Scientist: The surface our minibinder covers is mostly helical, with exposed tyrosines and leucines among charged side chains. It belongs to a DUF2764 domain-containing protein from Spirochaetota.

The target sequence is: MSSYYYFVATLPSLQATASAPPIAYGEFLDRASRFLSAKDDATLRGARLFIPEDGSFPTAVDSSPLLSRYYRWELSLRNELARLRAGRLQKPADRHVKPGEPEWDGVKTAQAAFQGDDPLQGELLLERERWAFVESLSVNKFFDIENLVAYALLLQVLERRARFTVERGQEGYRTVYASILETADYRDESGEKA

The 84-residue starting binder is: MSRKDYTIAELKELVLEEFSTPESSPLTPENLERGVEFLVEYMGVSELDAMGGIGAAFDALIDPDDLPDVLEMAISELKYIAEQ

The predicted pose of the binder on its target:
């Protein structure tokens, strides 16, 4: 297992309360590529904060036990949120509940976030718990690829934290609206989006 | 008649009354447009602000499936901004 103590020592500290990432995610990856083996670089670049909507795990999990553990927690959290939301509407959640063994901490996190009256506070709780969970997985990871995977995940949490603005939300609405229209319209012979 | 200043809990109840059926809960273009109208009517925001709140809700939520979840988040976002 390679040790990247010099590279890790150059990285700025990440704080859960930071309003912005101290280094852009793309710049972090570019710097890492100068030190990491090709295998470790591919693992790091595959360490995305969220798994795809279909629930499949990226191949990076094959070389990162930390990432594998994180995605099992994430899938359990996501599945429980889907169940809770569907149950409130008295409908089955089967479209978005994906196969996988439940991780108790992810299930409990989802339940805690769903309990309150204020959805934004629930989302902030999820963010705090995601941060804490990644930190817990990085315990005893020093200067290795797993430390960098955890750093990458936490850096992505900070990037996602971008605050809501009405002006940016207006563009987001138009993008989502257009996406929904395109998905609903199967007009060509491919049976897929034209 | 003056519009009532609804709490988050009251607005969530109104969302479920209007958008919890199989016809009204899916994220379709028509239902999104009705969601914008709901926010304008019950929160007194502009159409552009309602669209902004919904857009922010999609950015904040993990895999939203149904309009009520999106609208409830949008309500929370819009109230948070108004209180700043």
């Amino acid at each position: 297992m390679s040790s990247y103590y010099y590279f890790v020592a150059t990285l700025p500290s990440l704080q859960a309360t930071a309003s912005a990432p101290p280094i852009a995610y793309g710049e972090f990856l570019d710097r890492a590529s100068r030190f990491l083996s090709a295998k470790d670089d591919a693992t790091l670049r595959g360490a995305r904060l969220f798994i795809p909507e279909d629930g499949s795990f990226p191949t990076a999990v094959d070389s990162s036990p930390l990432l594998s553990r994180y995605y099992r927690w994430e899938l359990s959290l996501r599945n429980e949120l889907a169940r809770l939301r569907a149950g409130r509407l008295q409908k089955p959640a089967d479209r978005h509940v994906k196969p996988g063994e439940p991780e108790w901490d992810g299930v409990k996190t989802a339940q805690a976030a769903f309990q309150g009256d204020d959805p934004l506070q629930g989302e902030l709780l999820l963010e705090r718990e995601r941060w804490a969970f990644v930190e817990s997985l990085s315990v005893n990871k020093f200067f290795d690829i797993e430390n960098l995977v955890a750093y990458a995940l936490l850096l992505q949490v900070l990037e996602r934290r971008a605050r809501f603005t009405v002006e940016r939300g207006q563009e987001g609405y138009r993008t989502v609206y257009a996406s929904i229209l395109e998905t609903a319209d199967y007009r060509d012979e491919s049976g897929e989006k034209a | 008649m003056s519009r009532k200043d609804y709490t988050i809990a009251e607005l969530k109840e109104l969302v479920l009354e209007e958008f919890s059926t199989p016809e009204s809960s899916p994220l379709t273009p028509e239902n999104l447009e009705r969601g914008v109208e709901f926010l304008v009517e019950y929160m007194g925001v502009s159409e552009l602000d309602a669209m902004g709140g919904i857009g922010a809700a999609f950015d904040a939520l993990i895999d939203p499936d149904d309009l009520p979840d999106v609208l409830e988040m949008a309500i929370s976002e819009l109230k948070y901004i108004a209180e700043q």

Colleague: Every structure and binding effect here is a computational prediction, with no experimental measurement behind it.

Scientist: Tell me plainly whether Phe58→Arg with Leu61→Gln helps or harms the binder.

Colleague: It harms predicted binding severely. Phe58 in helix 3 rests against target Val176, while loop residue Leu61 grazes target Arg85, Glu123 and Arg160. The edited binder has no reliable pose. Losing hydrophobic packing may be why, though neither edit is isolated.

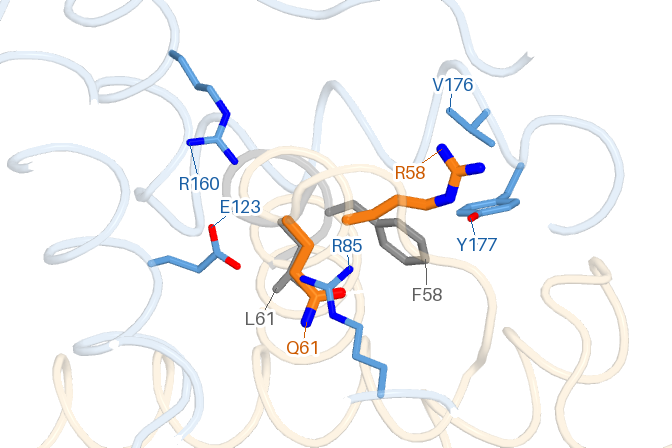
Phe58→Arg and Leu61→Gln, with old side chains gray, new ones orange, and target Arg85, Glu123, Arg160 and Val176 blue. The close-ups each come from a single predicted structure, whose polar contacts are dashed; the discussion ignores those that don't recur across predictions.

Scientist: Characterise the outcome of Met51→Phe with Gly52→Asn.

Colleague: Predicted binding is greatly impaired relative to the start. In helix 3, Met51 lies against target Tyr173, and Gly52 skims target Val166, Gly169 and Gln170. No convincing complex remains. Asparagine may need room that glycine doesn't, but the edits come together.

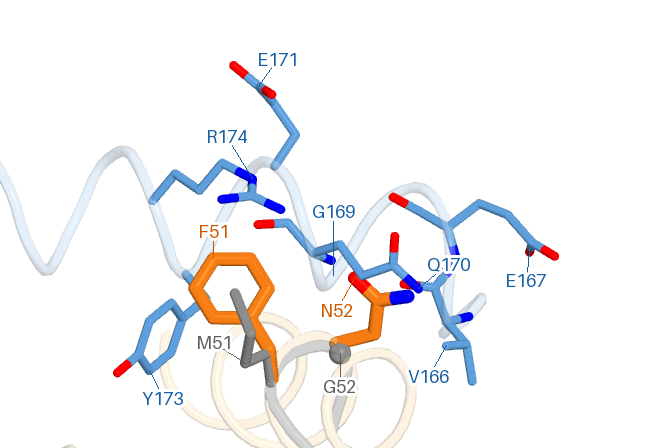
Met51→Phe and Gly52→Asn overlaid on the earlier pose, near target Val166, Gly169, Gln170 and Tyr173.

Scientist: Were the binder to carry Leu27→Met, how would it fare?

Colleague: Likely far worse than the start. Loop residue Leu27 only brushes target Ile180, yet with methionine the binder's placement becomes uncertain. That faint contact doesn't explain the drop.

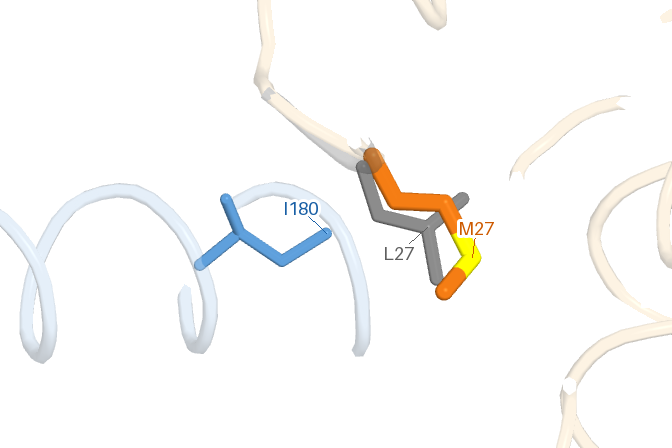
Leu27→Met overlaid on the earlier pose, beside target Ile180.

Scientist: Glu77→Val: keep or toss?

Colleague: Keep; predicted binding improves, making this the best design so far. In helix 4, glutamate meets target Phe164, whereas valine meets target Leu120. A nonpolar side chain probably suits these greasy neighbours better than a charge.

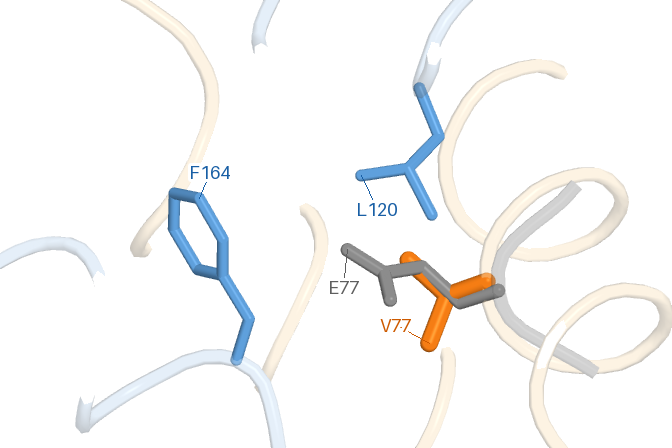
Glu77→Val with target Leu120 and Phe164.

Scientist: Does adding Asp49→Ser help or harm?

Colleague: It harms modelled binding badly. Asp49 in helix 3 now makes only glancing contact with target Val166 and Gln170, and serine leaves no dependable pose. The carboxylate may matter, but the contacts don't show why.

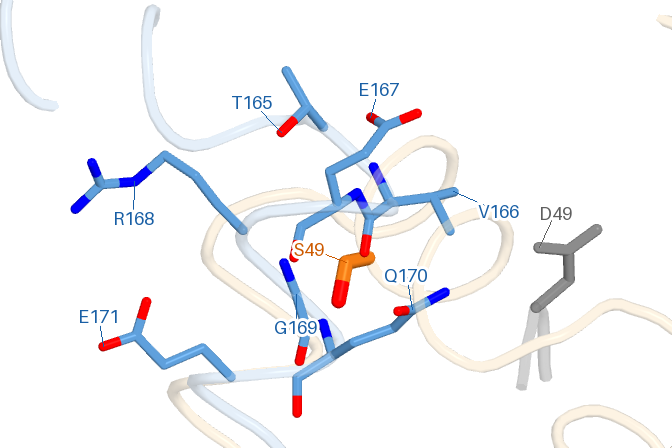
Asp49→Ser overlaid on the earlier pose, near target Val166 and Gln170.

Scientist: How would you characterise Asp49→Tyr?

Colleague: Greatly impaired binding is predicted. Aspartate's light contacts again give way to an uncertain placement. Since both small and large replacements fare poorly, I infer that size alone isn't the issue.

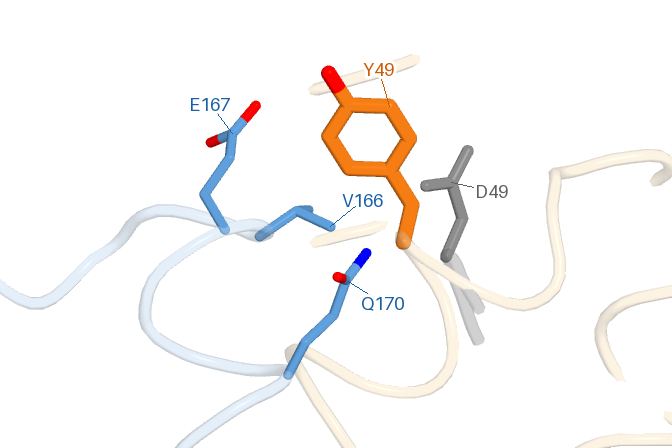
Asp49→Tyr overlaid on the earlier pose, near target Val166, Glu167 and Gln170.

Scientist: How would the binder fare with Ala60→Ile?

Colleague: Likely better, so this becomes the best design so far. Ala60 in helix 3 touches target Phe164 and hydrogen-bonds through its backbone to target Arg160. Isoleucine retains both contacts and also reaches target Glu123, suggesting that it fills spare space.

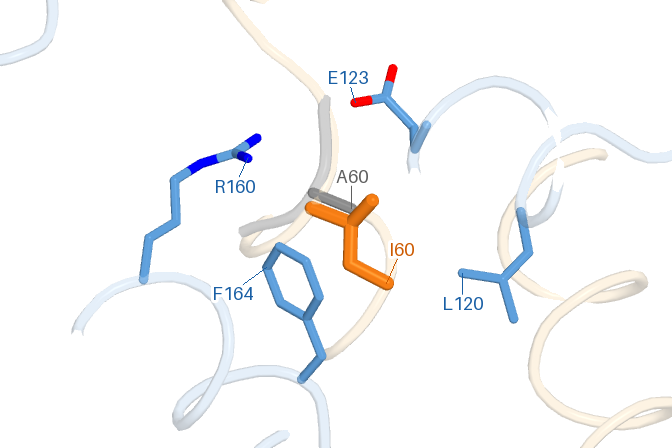
Ala60→Ile among target Leu120, Glu123, Arg160 and Phe164.

Scientist: Leu27→Phe with Ile81→Leu: keep or toss?

Colleague: Either; predicted binding is about the same, so neither is carried forward. Position 27 still grazes target Ile180, and position 81 in helix 4 still sits against target Val166. Elsewhere, binder Ser25 gains a hydrogen bond to target Lys91, and binder Leu32 settles against target Tyr177 and Ile180, without evident benefit.

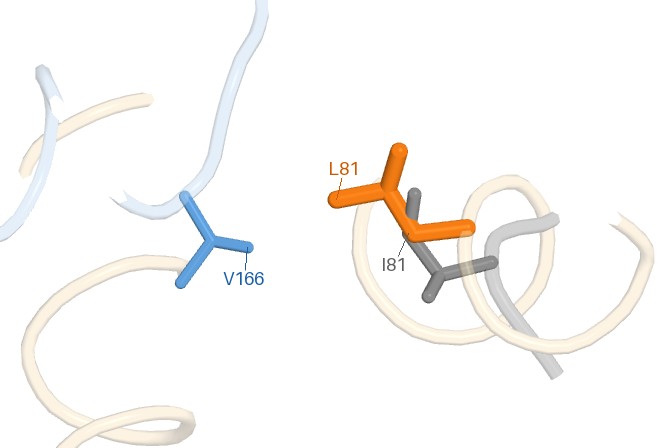
Ile81→Leu beside target Val166.

Scientist: Plainly, does Phe58→Tyr help or harm?

Colleague: Neither, really, in the predictions, so phenylalanine stays. Both rings lean on target Val176, and the extra hydroxyl seems to add little.

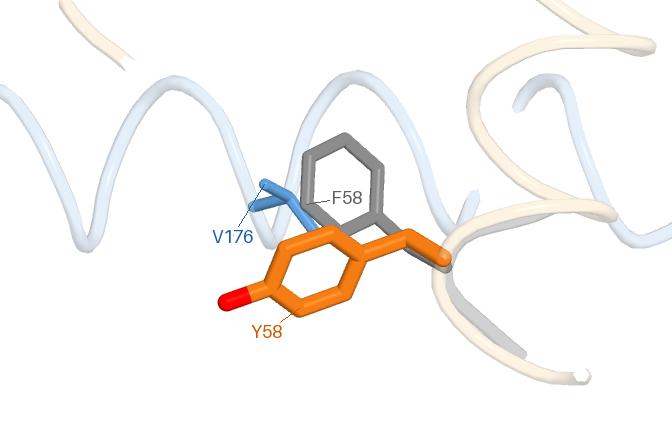
Phe58→Tyr beside target Val176.

Scientist: Characterise Lys12→Met with Leu32→Lys.

Colleague: Computed binding is greatly impaired. Lys12 in helix 1 hydrogen-bonds to the backbone of target Asp117, despite the like charge of target Arg88 nearby. Leu32 in helix 2 lightly touches target Tyr173, Tyr177 and Ile180. The edited binder has no trustworthy pose. Losing that bond or putting charge beside a hydrophobic patch could each be responsible.

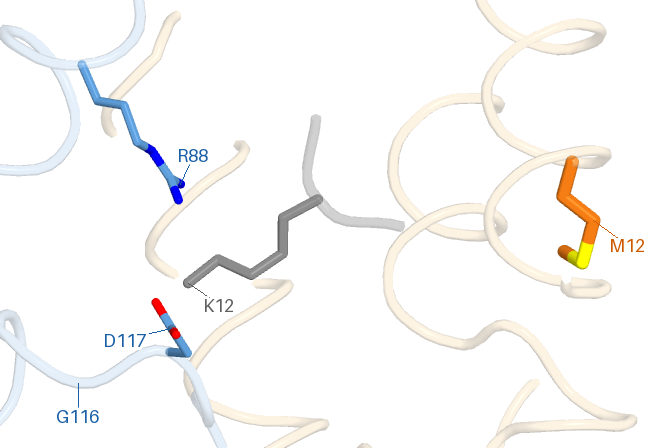
Lys12→Met overlaid on the earlier pose, near target Arg88, Gly116 and Asp117.

Scientist: Were it to carry Val36→Pro and Met73→Leu, how would it compare?

Colleague: Likely far worse than the best design so far. Val36 in helix 2 contacts target Tyr173, while Met73 in helix 4 nestles against target Pro119, Leu120 and Glu123. No clear docking survives. Proline may disrupt the helix, or branched leucine may fit poorly where flexible methionine sits.

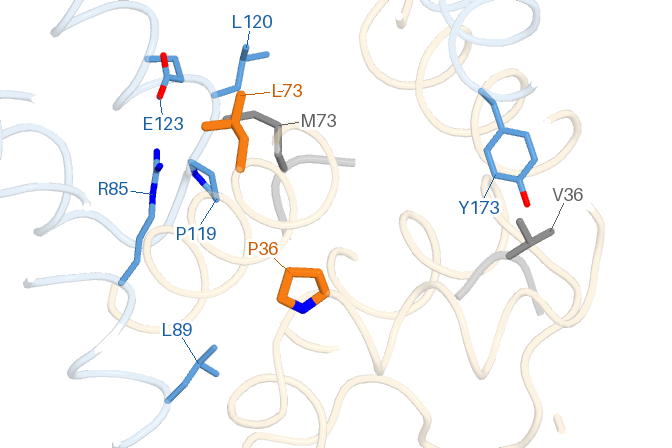
Val36→Pro and Met73→Leu overlaid on the earlier pose, with target Pro119, Leu120, Glu123 and Tyr173.

Scientist: Ala9→Glu with Leu48→Glu: keep or toss?

Colleague: Either; expected binding hardly moves, and neither is retained. In helix 1, Glu9 presses against target Asp117, which alanine only skims, but this brings like charges together. Position 48 in helix 3 keeps its hydrogen bond to target Gln170, made through the binder's backbone. Binder Asp59 gains a backbone hydrogen bond to target Arg160, and binder Asp65 a salt bridge to target Arg95. Gains and repulsion may cancel.

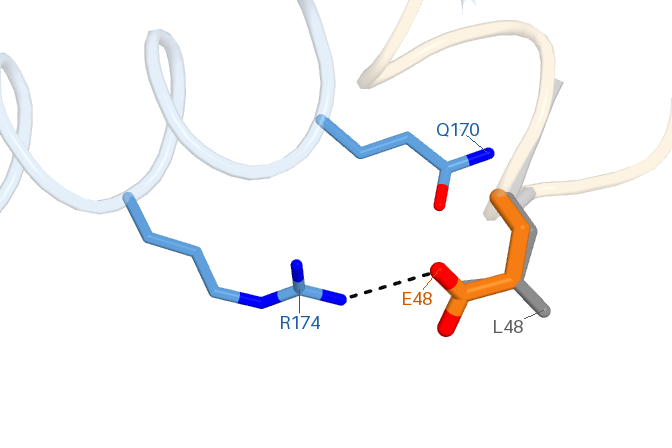
Leu48→Glu with target Gln170 and Arg174.

Scientist: Tell me whether Ile54→Thr helps or harms.

Colleague: It sharply harms predicted binding. Ile54 in helix 3 lies against target Tyr173, and with threonine the binder can't be placed reliably. A smaller, more polar side chain probably covers that ring poorly.

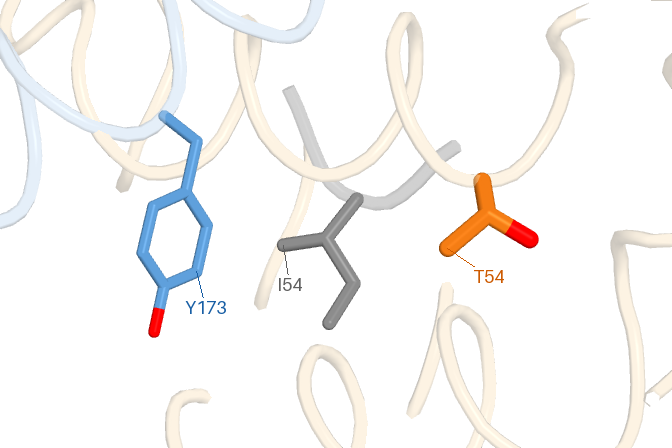
Ile54→Thr overlaid on the earlier pose, beside target Tyr173.

Scientist: What is the binding outcome of Met51→Ile?

Colleague: Essentially unchanged in the predictions, so it isn't adopted. Methionine touches target Tyr173 and Arg174, while isoleucine keeps only Tyr173, suggesting that the arginine contact is dispensable.

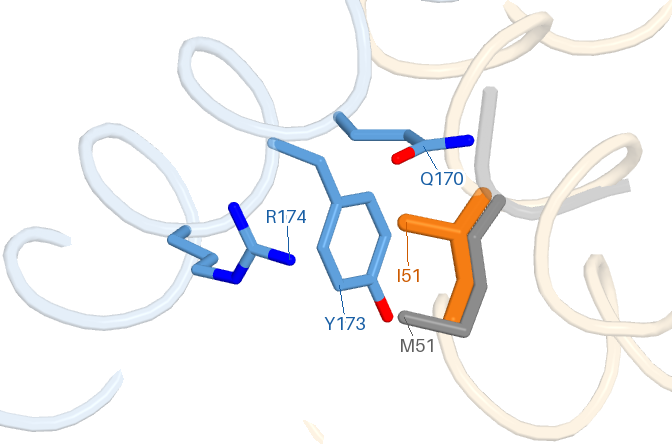
Met51→Ile with target Gln170, Tyr173 and Arg174.

Scientist: How would it fare with Met51→Phe and Asp59→Asn?

Colleague: Likely better than the best design so far, and both edits are kept. Phe51 retains contact with target Tyr173 but not Arg174. In helix 3, Asp59 scarcely reaches target Arg160, Arg163 and Phe164. Asn59 rests against Arg163, hydrogen-bonds to that residue's backbone, and bonds through its own backbone to Arg160.

Elsewhere, binder Pro29, Leu32 and Asp49 gain contacts with target Ala184, Tyr177 and Gln170, respectively. Binder Val36 loses its contact with target Tyr173, and binder Ile62 its backbone bond to target Arg85. Neither edit earns sole credit, but tolerance of Phe51 here casts suspicion on Gly52→Asn in the earlier pairing.

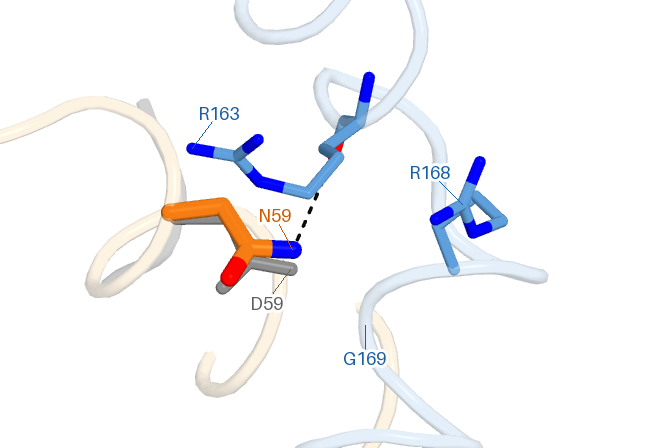
Asp59→Asn with target Arg163, Arg168 and Gly169.

Scientist: Which design is best overall?

Colleague: The one combining Met51→Phe, Asp59→Asn, Ala60→Ile and Glu77→Val. It is predicted to bind far better than the start, with a confidently modelled interface.

Its sequence is: MSRKDYTIAELKELVLEEFSTPESSPLTPENLERGVEFLVEYMGVSELDAFGGIGAAFNILIDPDDLPDVLEMAISVLKYIAEQ

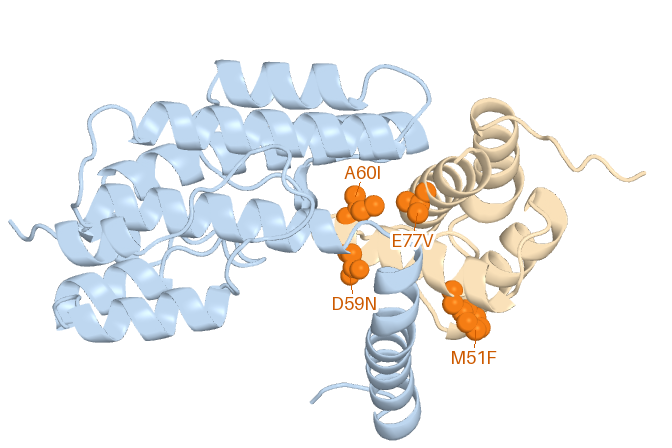
The whole final complex, target pale blue and binder pale orange, with side chains that differ from the start as orange spheres.

Scientist: What does this target want from a binder?

Colleague: The predictions favor hydrophobic side chains at binder positions 51 and 54 against target Tyr173, an aromatic ring at 58 against target Val176, isoleucine at 60 by target Phe164, and valine at 77 beside target Leu120, which binder Met73 also covers. They favor Asn59 when paired with Phe51.

Among the polar contacts, binder Asp63 pairs with target Arg78, Asp66 with target Lys91, and Asp69 and Glu72 with target Arg88, though no edit tests these salt bridges.

The predictions also favor keeping binder Asp49 and avoiding methionine at 27 or threonine at 54. With less certainty, since these come from paired edits, they argue against positive charge at 32 or 58, asparagine at 52 and proline at 36.